The target is a DUF4177 domain-containing protein from Synergistaceae.

Target sequence: MEGSKYRIVTNNEWIKGDASLPQDIVFAEGTPIDVLDKAEELLQQGWKLVSAPLPPNVPIMRGPYRSLVLEKNDRLYDRDGILEIEKARTRYNFERKDRKPPRPSKDFGVIDREMLIRTLRDAALVEEGKNI

Starting minibinder sequence: SKNERLVKKLGDIFDDIIKAIEKGDYKKADKLFKKAGNIIENGDFTVDSLIKILDLVEDLVIDVVEMGAYQFTDFVAQLLIKTQDKMKKAPHQ

Predicted structure:
Amino acid sequence: MEGSKYRIVTNNEWIKGDASLPQDIVFAEGTPIDVLDKAEELLQQGWKLVSAPLPPNVPIMRGPYRSLVLEKNDRLYDRDGILEIEKARTRYNFERKDRKPPRPSKDFGVIDREMLIRTLRDAALVEEGKNI
Amino acid sequence: SKNERLVKKLGDIFDDIIKAIEKGDYKKADKLFKKAGNIIENGDFTVDSLIKILDLVEDLVIDVVEMGAYQFTDFVAQLLIKTQDKMKKAPHQ
């Protein structure tokens, strides 16, 4: 979606080139932890996390892919977003404790993409409610 | 409790989905997916119960993908979305 205010931070190669998504994509090669680390850096550089109101608010906790949505922040630092990232990291590590992570595959990428699309739609609806 | 019974019922349905897929009974698997979706959508769950349901759905997602049952990828994604939608709307108590 050209002209979108949203930035995507992801390790999911299957969302690249999708014109229906925001085009500001920050790719973090690796695991979901690498995505969380990159997002945390950006949350200290004028971005804020587009978050869900309830824990756990992560799309799929044990999958190989993670896609997060950020938007520009009035402040340099998003404290609440960083705390949510820490909760997600803790949950991810806990869920992996006694379990082998699944192999990356296109189907996991498609599932992550569907969750990302829903997150973007929910964010747009919240913004509409504020303006009405 | 009613919540505990519904969570257990969902777990049993998910086991039956896996069994149906293993047998190639895709019509039965489809029916069971719809039944699970209805229970999640229509149930009145606490946050604690929804966390348990989310864990069950994530296990099902992983199992379906690892079995190569890709025709059911959309169904498992929809269950995951429905569960997360319920969590966003759950009472804060």
């Amino acid at each position: 979606m050209e002209g979108s205010k949203y930035r995507i931070v992801t390790n999911n190669e299957w969302i690249k080139g999708d014109a229906s998504l925001p085009q500001d994509i920050v790719f973090a090669e690796g695991t979901p932890i690498d995505v969380l680390d990159k997002a945390e850096e950006l949350l200290q550089q004028g971005w804020k996390l587009v978050s869900a109101p309830l824990p756990p608010n992560v799309p799929i906790m044990r999958g190989p892919y993670r896609s997060l949505v950020l938007e520009k922040n009035d402040r340099l630092y998003d404290r609440d977003g960083i705390l949510e990232i820490e909760k997600a990291r803790t949950r991810y590590n806990f869920e992996r404790k006694d379990r082998k992570p699944p192999r990356p595959s296109k189907d996991f990428g498609v599932i992550d993409r569907e969750m990302l699309i829903r997150t973007l739609r929910d964010a747009a609806l919240v913004e509409e409610g504020k303006n009405i | 409790s009613k919540n505990e019974r519904l969570v257990k019922k969902l777990g049993d349905i998910f086991d039956d989905i896996i069994k149906a897929i293993e047998k190639g009974d895709y019509k039965k698997a489809d029916k069971l997916f719809k039944k699970a979706g209805n229970i999640i959508e229509n149930g009145d769950f606490t946050v604690d119960s929804l966390i348990k349901i989310l864990d069950l759905v994530e296990d099902l997602v992983i199992d379906v993908v690892e079995m190569g049952a890709y025709q059911f990828t959309d169904f498992v994604a929809q269950l995951l979305i429905k569960t997360q939608d319920k969590m966003k709307k759950a009472p804060h108590q």

All structures and binding outcomes described here are predicted by computation, and none comes from an experiment.

## Design 1: E58W

The replacement E58W, in helix 3 of the binder, has a large positive predicted effect relative to the starting design. The glutamate lies against target M61 and R62 and forms a salt bridge with the arginine. Tryptophan gives up that charge pairing and rests on I60, R62 and G63 of the same target loop. Elsewhere, binder I81 comes into contact with target E114, and binder D59 loses its salt bridge to target R99.

Covering this loop with a broad, flat ring appears to be worth more than the ion pairs surrendered. This design becomes the incumbent, the best so far and the one on which the next replacement is made and judged.

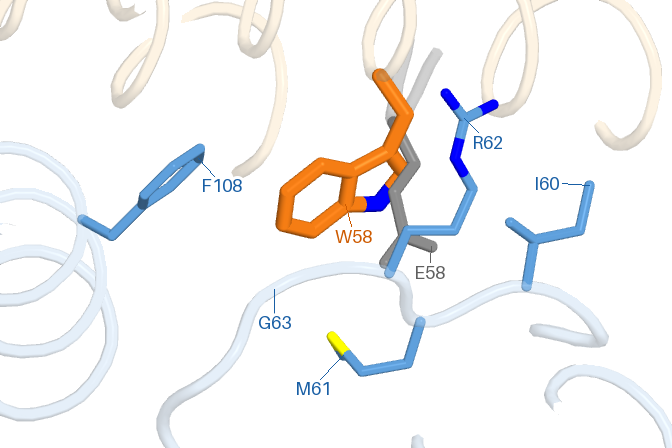
E58W beside target I60, M61, R62, G63 and F108, with the old side chain in gray, the new one in orange and the target's residues in blue. Dashes in these pictures mark polar contacts in a single prediction; the description keeps to bonds found in a majority of the models.

## Design 2: W58M

With W58M, the predicted effect is strongly negative. The incumbent's indole ring spans target I60, R62 and G63, whereas the methionine variant cannot be placed on the target with confidence. Methionine is hydrophobic too, but narrow and flexible, which suggests that the site rewards the area and rigidity of the ring beyond mere nonpolar character. W58 stays.

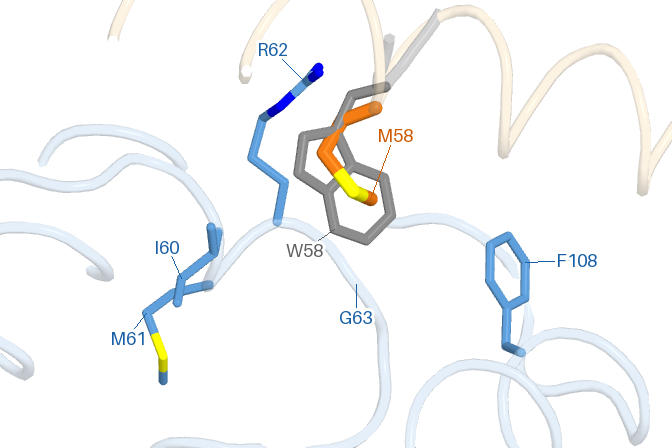
W58M, shown with target I60, M61, R62, G63 and F108.

## Design 3: Q78H

Q78H, in binder helix 4, is predicted to be essentially neutral. The glutamine only grazes target E114, and the histidine keeps no consistent contact with the target. A side chain so peripheral probably has little to lose, and the incumbent is kept.

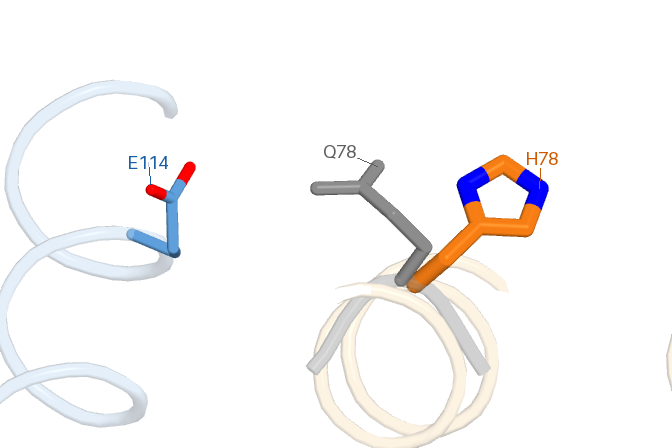
Q78H and target E114.

## Design 4: A77Y

A large negative predicted effect follows from A77Y, also in helix 4. The alanine's methyl group sits against target I111 and E114, and with tyrosine there the model finds no reliable binding arrangement. When a residue as small as alanine makes contact, the two proteins must approach closely. The likely trouble is that a phenol ring has no room between them.

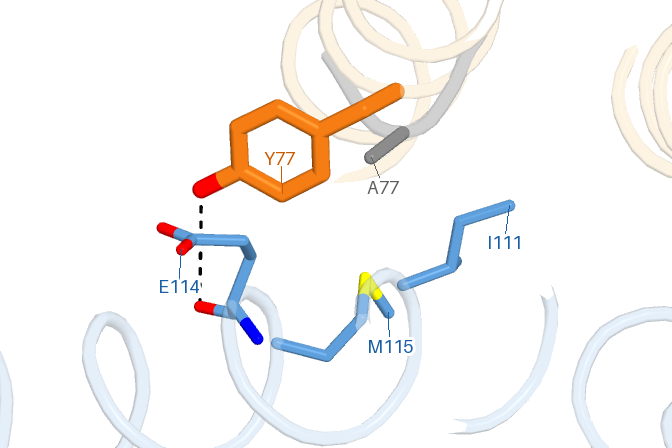
A77Y with target I111, E114 and M115.

## Design 5: M87D

For M87D, late in helix 4, the predicted effect is sharply negative. The methionine makes only light contact with target P56 and P59, yet the aspartate variant has no dependable bound structure. Such slight contacts hardly explain the size of the loss. A carboxylate may be costly beside this nonpolar stretch of loop, or aspartate, a poor helix former, may unsettle the binder itself.

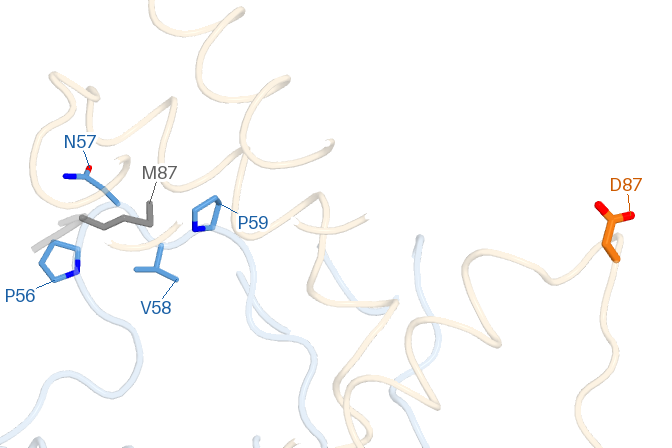
M87D, with the variant laid onto the earlier design's pose, near target P56, N57, V58 and P59.

## Design 6: D55P

Placing proline in helix 3 through D55P has a strongly negative predicted effect. In the incumbent, the aspartate touches target I60 and forms salt bridges with target R62 and R99. With proline, the binder's position on the target becomes uncertain. Proline removes the charge and also lacks the backbone NH that a helix uses for hydrogen bonding, so this design alone cannot separate the two possible causes.

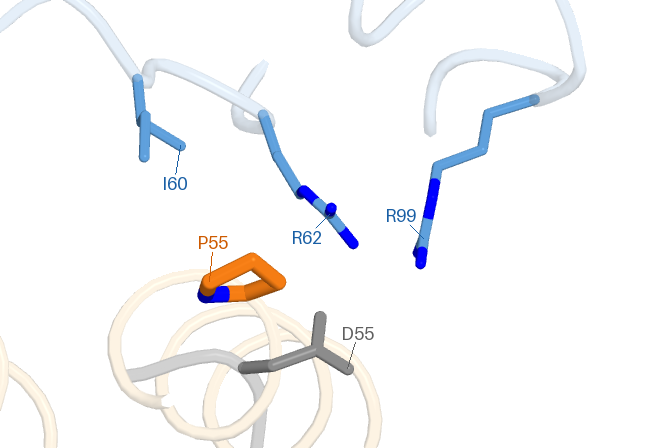
D55P alongside target I60, R62 and R99.

## Design 7: I62Y

The predicted effect of I62Y, further along helix 3, is negative. Tyrosine keeps the isoleucine's contacts with target R62, P102 and F108 and adds a hydrogen bond to the backbone of R62. Binder V61 also settles against target F108, while binder I81 parts from target E114.

These changes do not readily account for the decline. A new hydrogen bond need not be a net gain, since both partners must first give up their bonds to water. The incumbent retains I62.

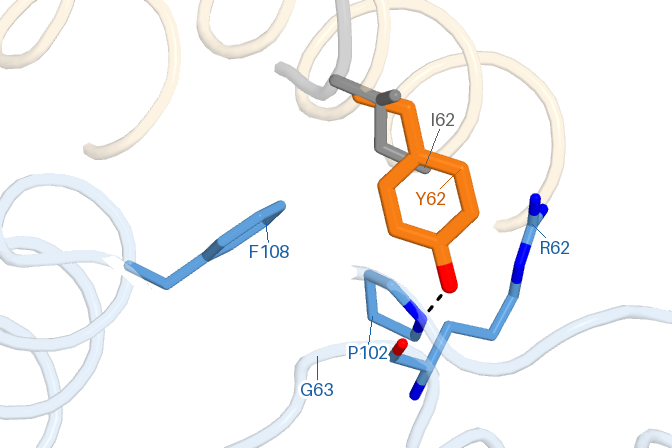
I62Y among target R62, G63, P102 and F108.

## Design 8: A77T

A77T leaves the prediction about where it was. Threonine brushes target I111 and E114, which the alanine meets more firmly, and the contact between binder I81 and target E114 lapses. Taken with A77Y, this points to a size limit: a small increase is tolerated without benefit, but an aromatic ring is too much. Alanine is kept.

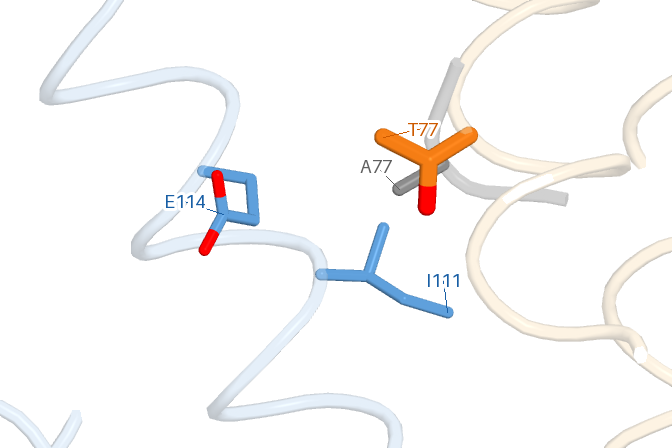
A77T with target I111 and E114.

## Design 9: I51R

I51R, in helix 3, has a large negative predicted effect. The isoleucine just reaches target I60, and the arginine variant yields no trustworthy complex. Losing so light a contact seems insufficient as a cause. More plausibly, a long, charged side chain is ill suited to the nonpolar part of the target loop, although there is no reliable structure to confirm it.

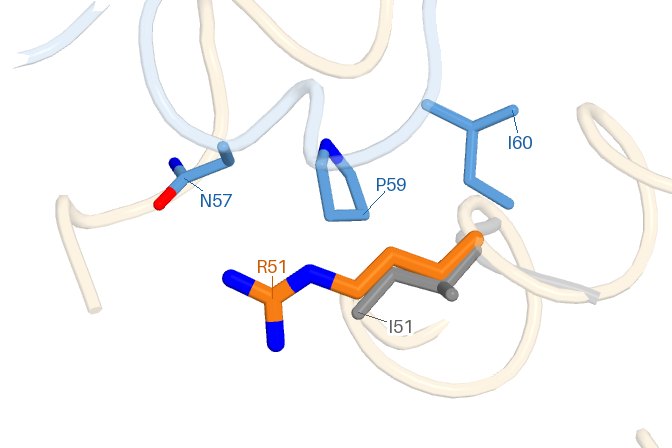
I51R, with the variant superimposed on the earlier design's pose, beside target N57, P59 and I60.

## Design 10: H92D

Near the binder's C terminus, H92D has no appreciable predicted effect. Neither residue at this loop position holds a lasting contact with the target, which fits the indifference to a new charge. Binder I81 again loses touch with target E114, a sign that this particular contact matters little. The replacement is not carried forward.

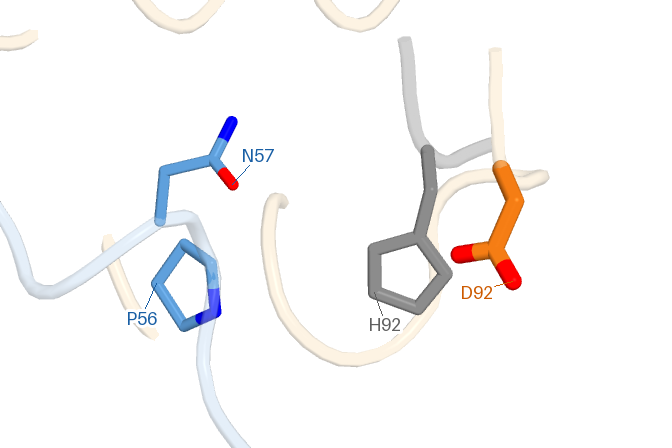
H92D, shown with target P56 and N57.

## Design 11: D55Q

When the replacement is D55Q, the predicted effect is strongly negative. The aspartate's salt bridges to target R62 and R99 are unavailable to a neutral amide, and no well-defined complex emerges. Unlike proline, glutamine is comfortable in a helix, and it remains polar. The loss common to both variants is therefore more likely that of the short, negatively charged side chain.

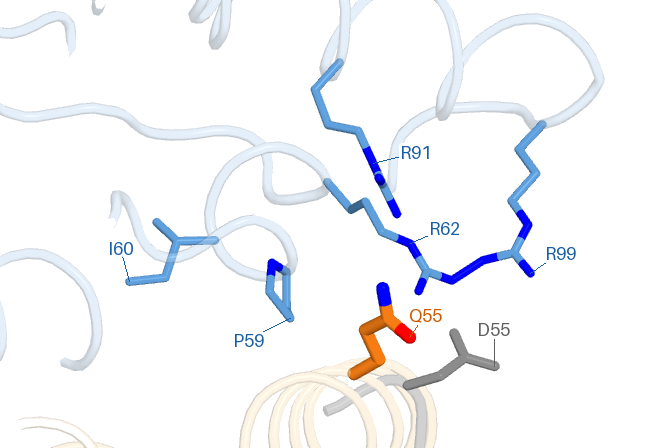
D55Q with target P59, I60, R62, R91 and R99.

## Design 12: D55M

D55M produces a large negative predicted effect. Methionine could in principle preserve the aspartate's contact with target I60, but it offers no countercharge to target R62 and R99, and the variant is not docked with any certainty. Nonpolar contact does not seem to substitute for the ion pairs here.

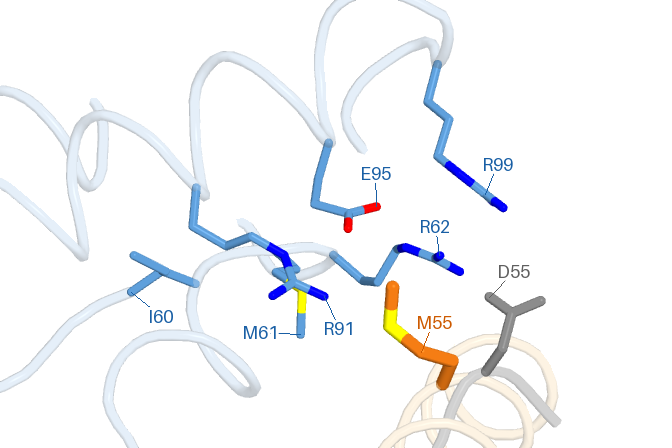
D55M amid target I60, M61, R62, R91, E95 and R99.

## Design 13: L54R

For L54R, in helix 3, the predicted effect is negative. The leucine rests on I60 in the target loop. With arginine the binder sits differently on the target, and the new residue forms a salt bridge with target E114 and a backbone hydrogen bond with target R118. It also lies close to the like charges of target R118 and R121.

The new bonds thus belong to another arrangement and cannot simply be added to the incumbent's. Charge repulsion and the lost nonpolar contact may both contribute, and L54 is retained.

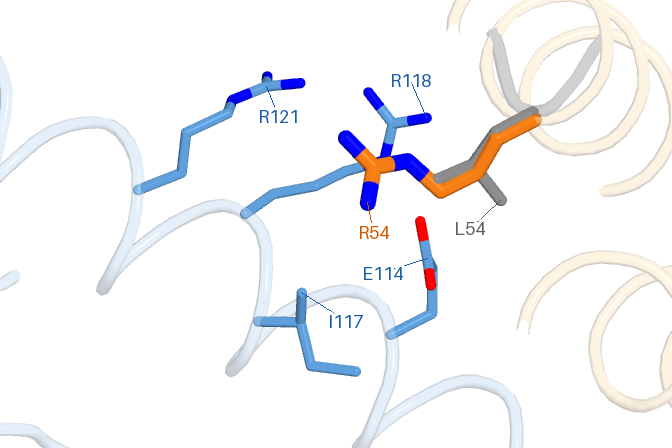
L54R, with the old binder laid onto the new pose, near target E114, I117, R118 and R121.

## Design 14: D55W

The predicted effect of D55W is heavily negative. Without the aspartate that pairs with target R62 and R99, the binder again lacks a convincing placement. The contrast with position 58 is instructive: trading an acid for tryptophan helps there, yet hurts one helical turn away. Proline, glutamine, methionine and tryptophan differ widely, and their shared result implies that position 55 depends on its carboxylate.

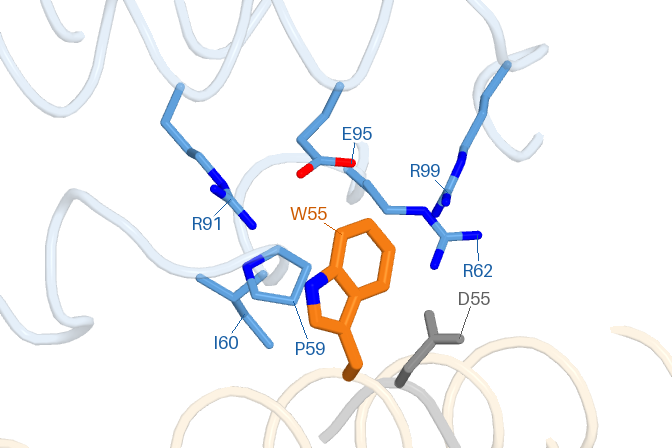
D55W with target P59, I60, R62, R91, E95 and R99.

## Design 15: D74K

The charge reversal D74K, in helix 4, has a positive predicted effect. The aspartate holds its negative charge close to that of target E114, whereas the lysine lies against this glutamate. Relief of the repulsion is a likely reason, perhaps helped by the lysine's opposite charge and longer reach. The design becomes the incumbent, carrying E58W + D74K.

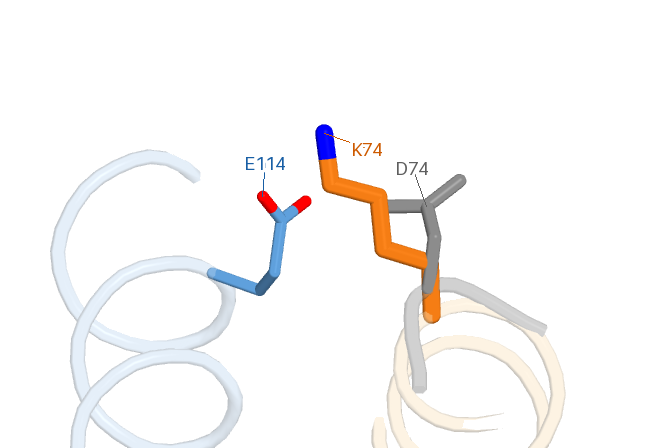
D74K and target E114.

## Design 16: V47M

V47M, in helix 3, makes little difference to the prediction. The valine has no persistent contact with the target, and the longer methionine only skims target N57. Binder L54 gains a contact with target P59 as well. These additions seem too marginal to matter, and V47 remains.

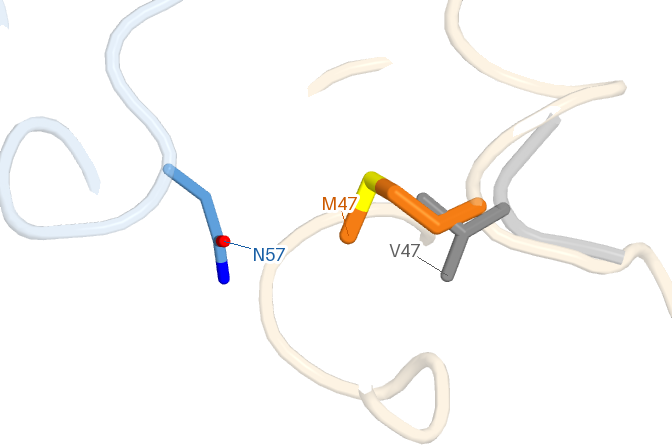
V47M and target N57.

## Design 17: Y70S

With Y70S, early in helix 4, the predicted effect is positive. For all its size, the tyrosine makes only glancing contact with target D107, while serine forms a hydrogen bond to it. The contact between binder I81 and target E114 is lost.

Both side chains bear a hydroxyl, so the difference is probably geometric, with the shorter one holding that group where D107 can accept a bond. The incumbent now carries E58W + Y70S + D74K.

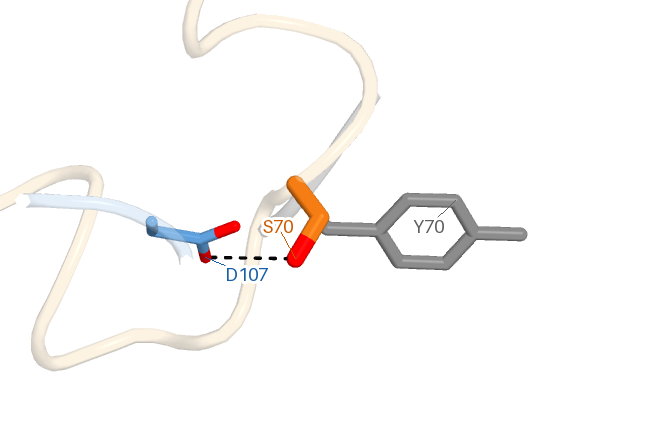
Y70S and target D107.

## Design 18: V61T

The predicted effect of V61T, in helix 3, is negligible. Threonine has nearly the shape of valine and keeps the same faint contacts with target F108 and I111. Binder T73 loses a hydrogen bond to target D107 without evident cost. Preserving the shape may be enough at so lightly engaged a position, and the incumbent stands.

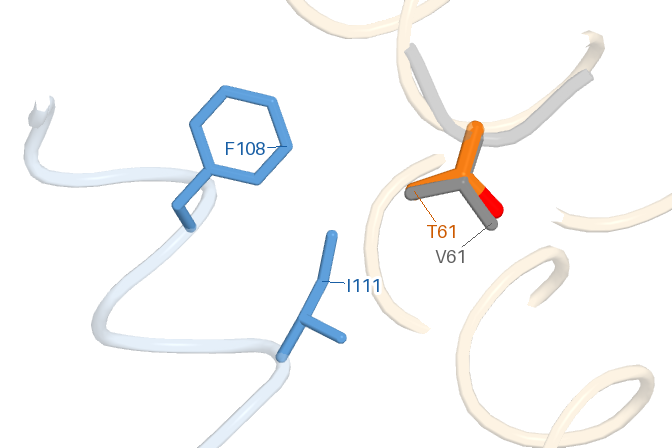
V61T beside target F108 and I111.

## Design 19: I81E

I81E, in helix 4, has a strongly negative predicted effect. The isoleucine fits against target M115 and R118. Glutamate loses those contacts and, although it might have been expected to pair with R118, ends up near the like charge of target E114. Binder K74 also loses contact with target E114, as does binder V76 with target I111. The combination of lost packing and repulsion appears to loosen a longer stretch of the helix, and I81 is kept.

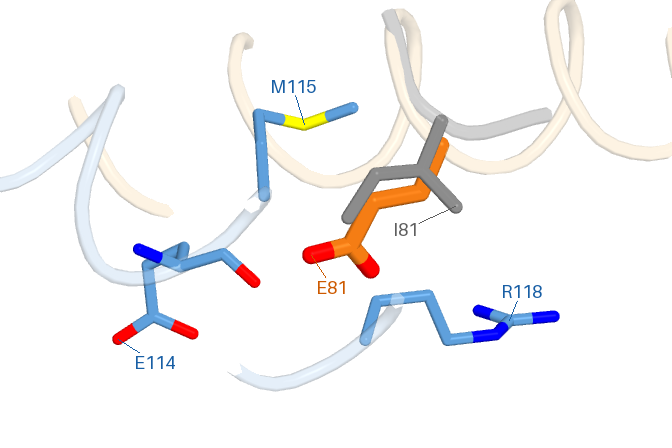
I81E with target E114, M115 and R118.

## The final design

The best of the series is design 17, with E58W + Y70S + D74K. Relative to the start, the combined predicted effect is large and positive, and the interface is modelled with confidence.

Final sequence: SKNERLVKKLGDIFDDIIKAIEKGDYKKADKLFKKAGNIIENGDFTVDSLIKILDLVWDLVIDVVEMGASQFTKFVAQLLIKTQDKMKKAPHQ

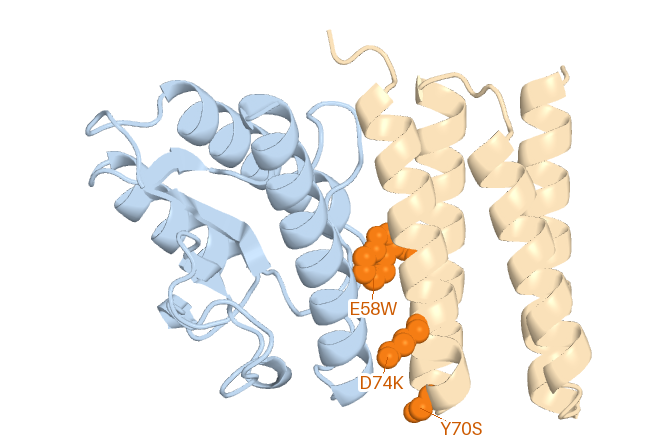
The whole final complex, with the target in pale blue, the binder in pale orange and the side chains that differ from the start as orange spheres.

## What the target wants from a binder

The predictions favor a binder that engages the target's loop around R62 with helix 3, and its helical surface from D107 to D122 mainly with helix 4. On helix 3, the clearest preferences are for aspartate at 55, paired with target R62 and R99, and a broad aromatic ring at 58, where tryptophan covers target M61, R62 and G63 in the final model. Binder D59 adds a salt bridge to target R62, and binder I62 and V65 lie against target F108. Nonpolar residues are preferred to the charged ones tried at binder positions 51 and 54, and likewise at 87, where helix 4 reaches the same loop.

Along helix 4, the favored pattern is a short hydrogen-bond donor at 70 for target D107, lysine at 74 for target E114, a small residue at 77 against target I111 and E114, and a hydrophobic one at 81 against target M115 and R118. In the final model the lysine's contact includes a salt bridge. Binder T73, V76, L80, D85 and K88 also meet this surface, though no replacement tests their importance.

The predictions argue against removing the acid at binder position 55 or the ring at 58, placing tyrosine at 62 or 77, introducing charge at the nonpolar contacts, and setting an acid near target E114. The replacements tried at the lightly engaged or free binder positions 47, 61, 78 and 92 leave predicted binding about the same.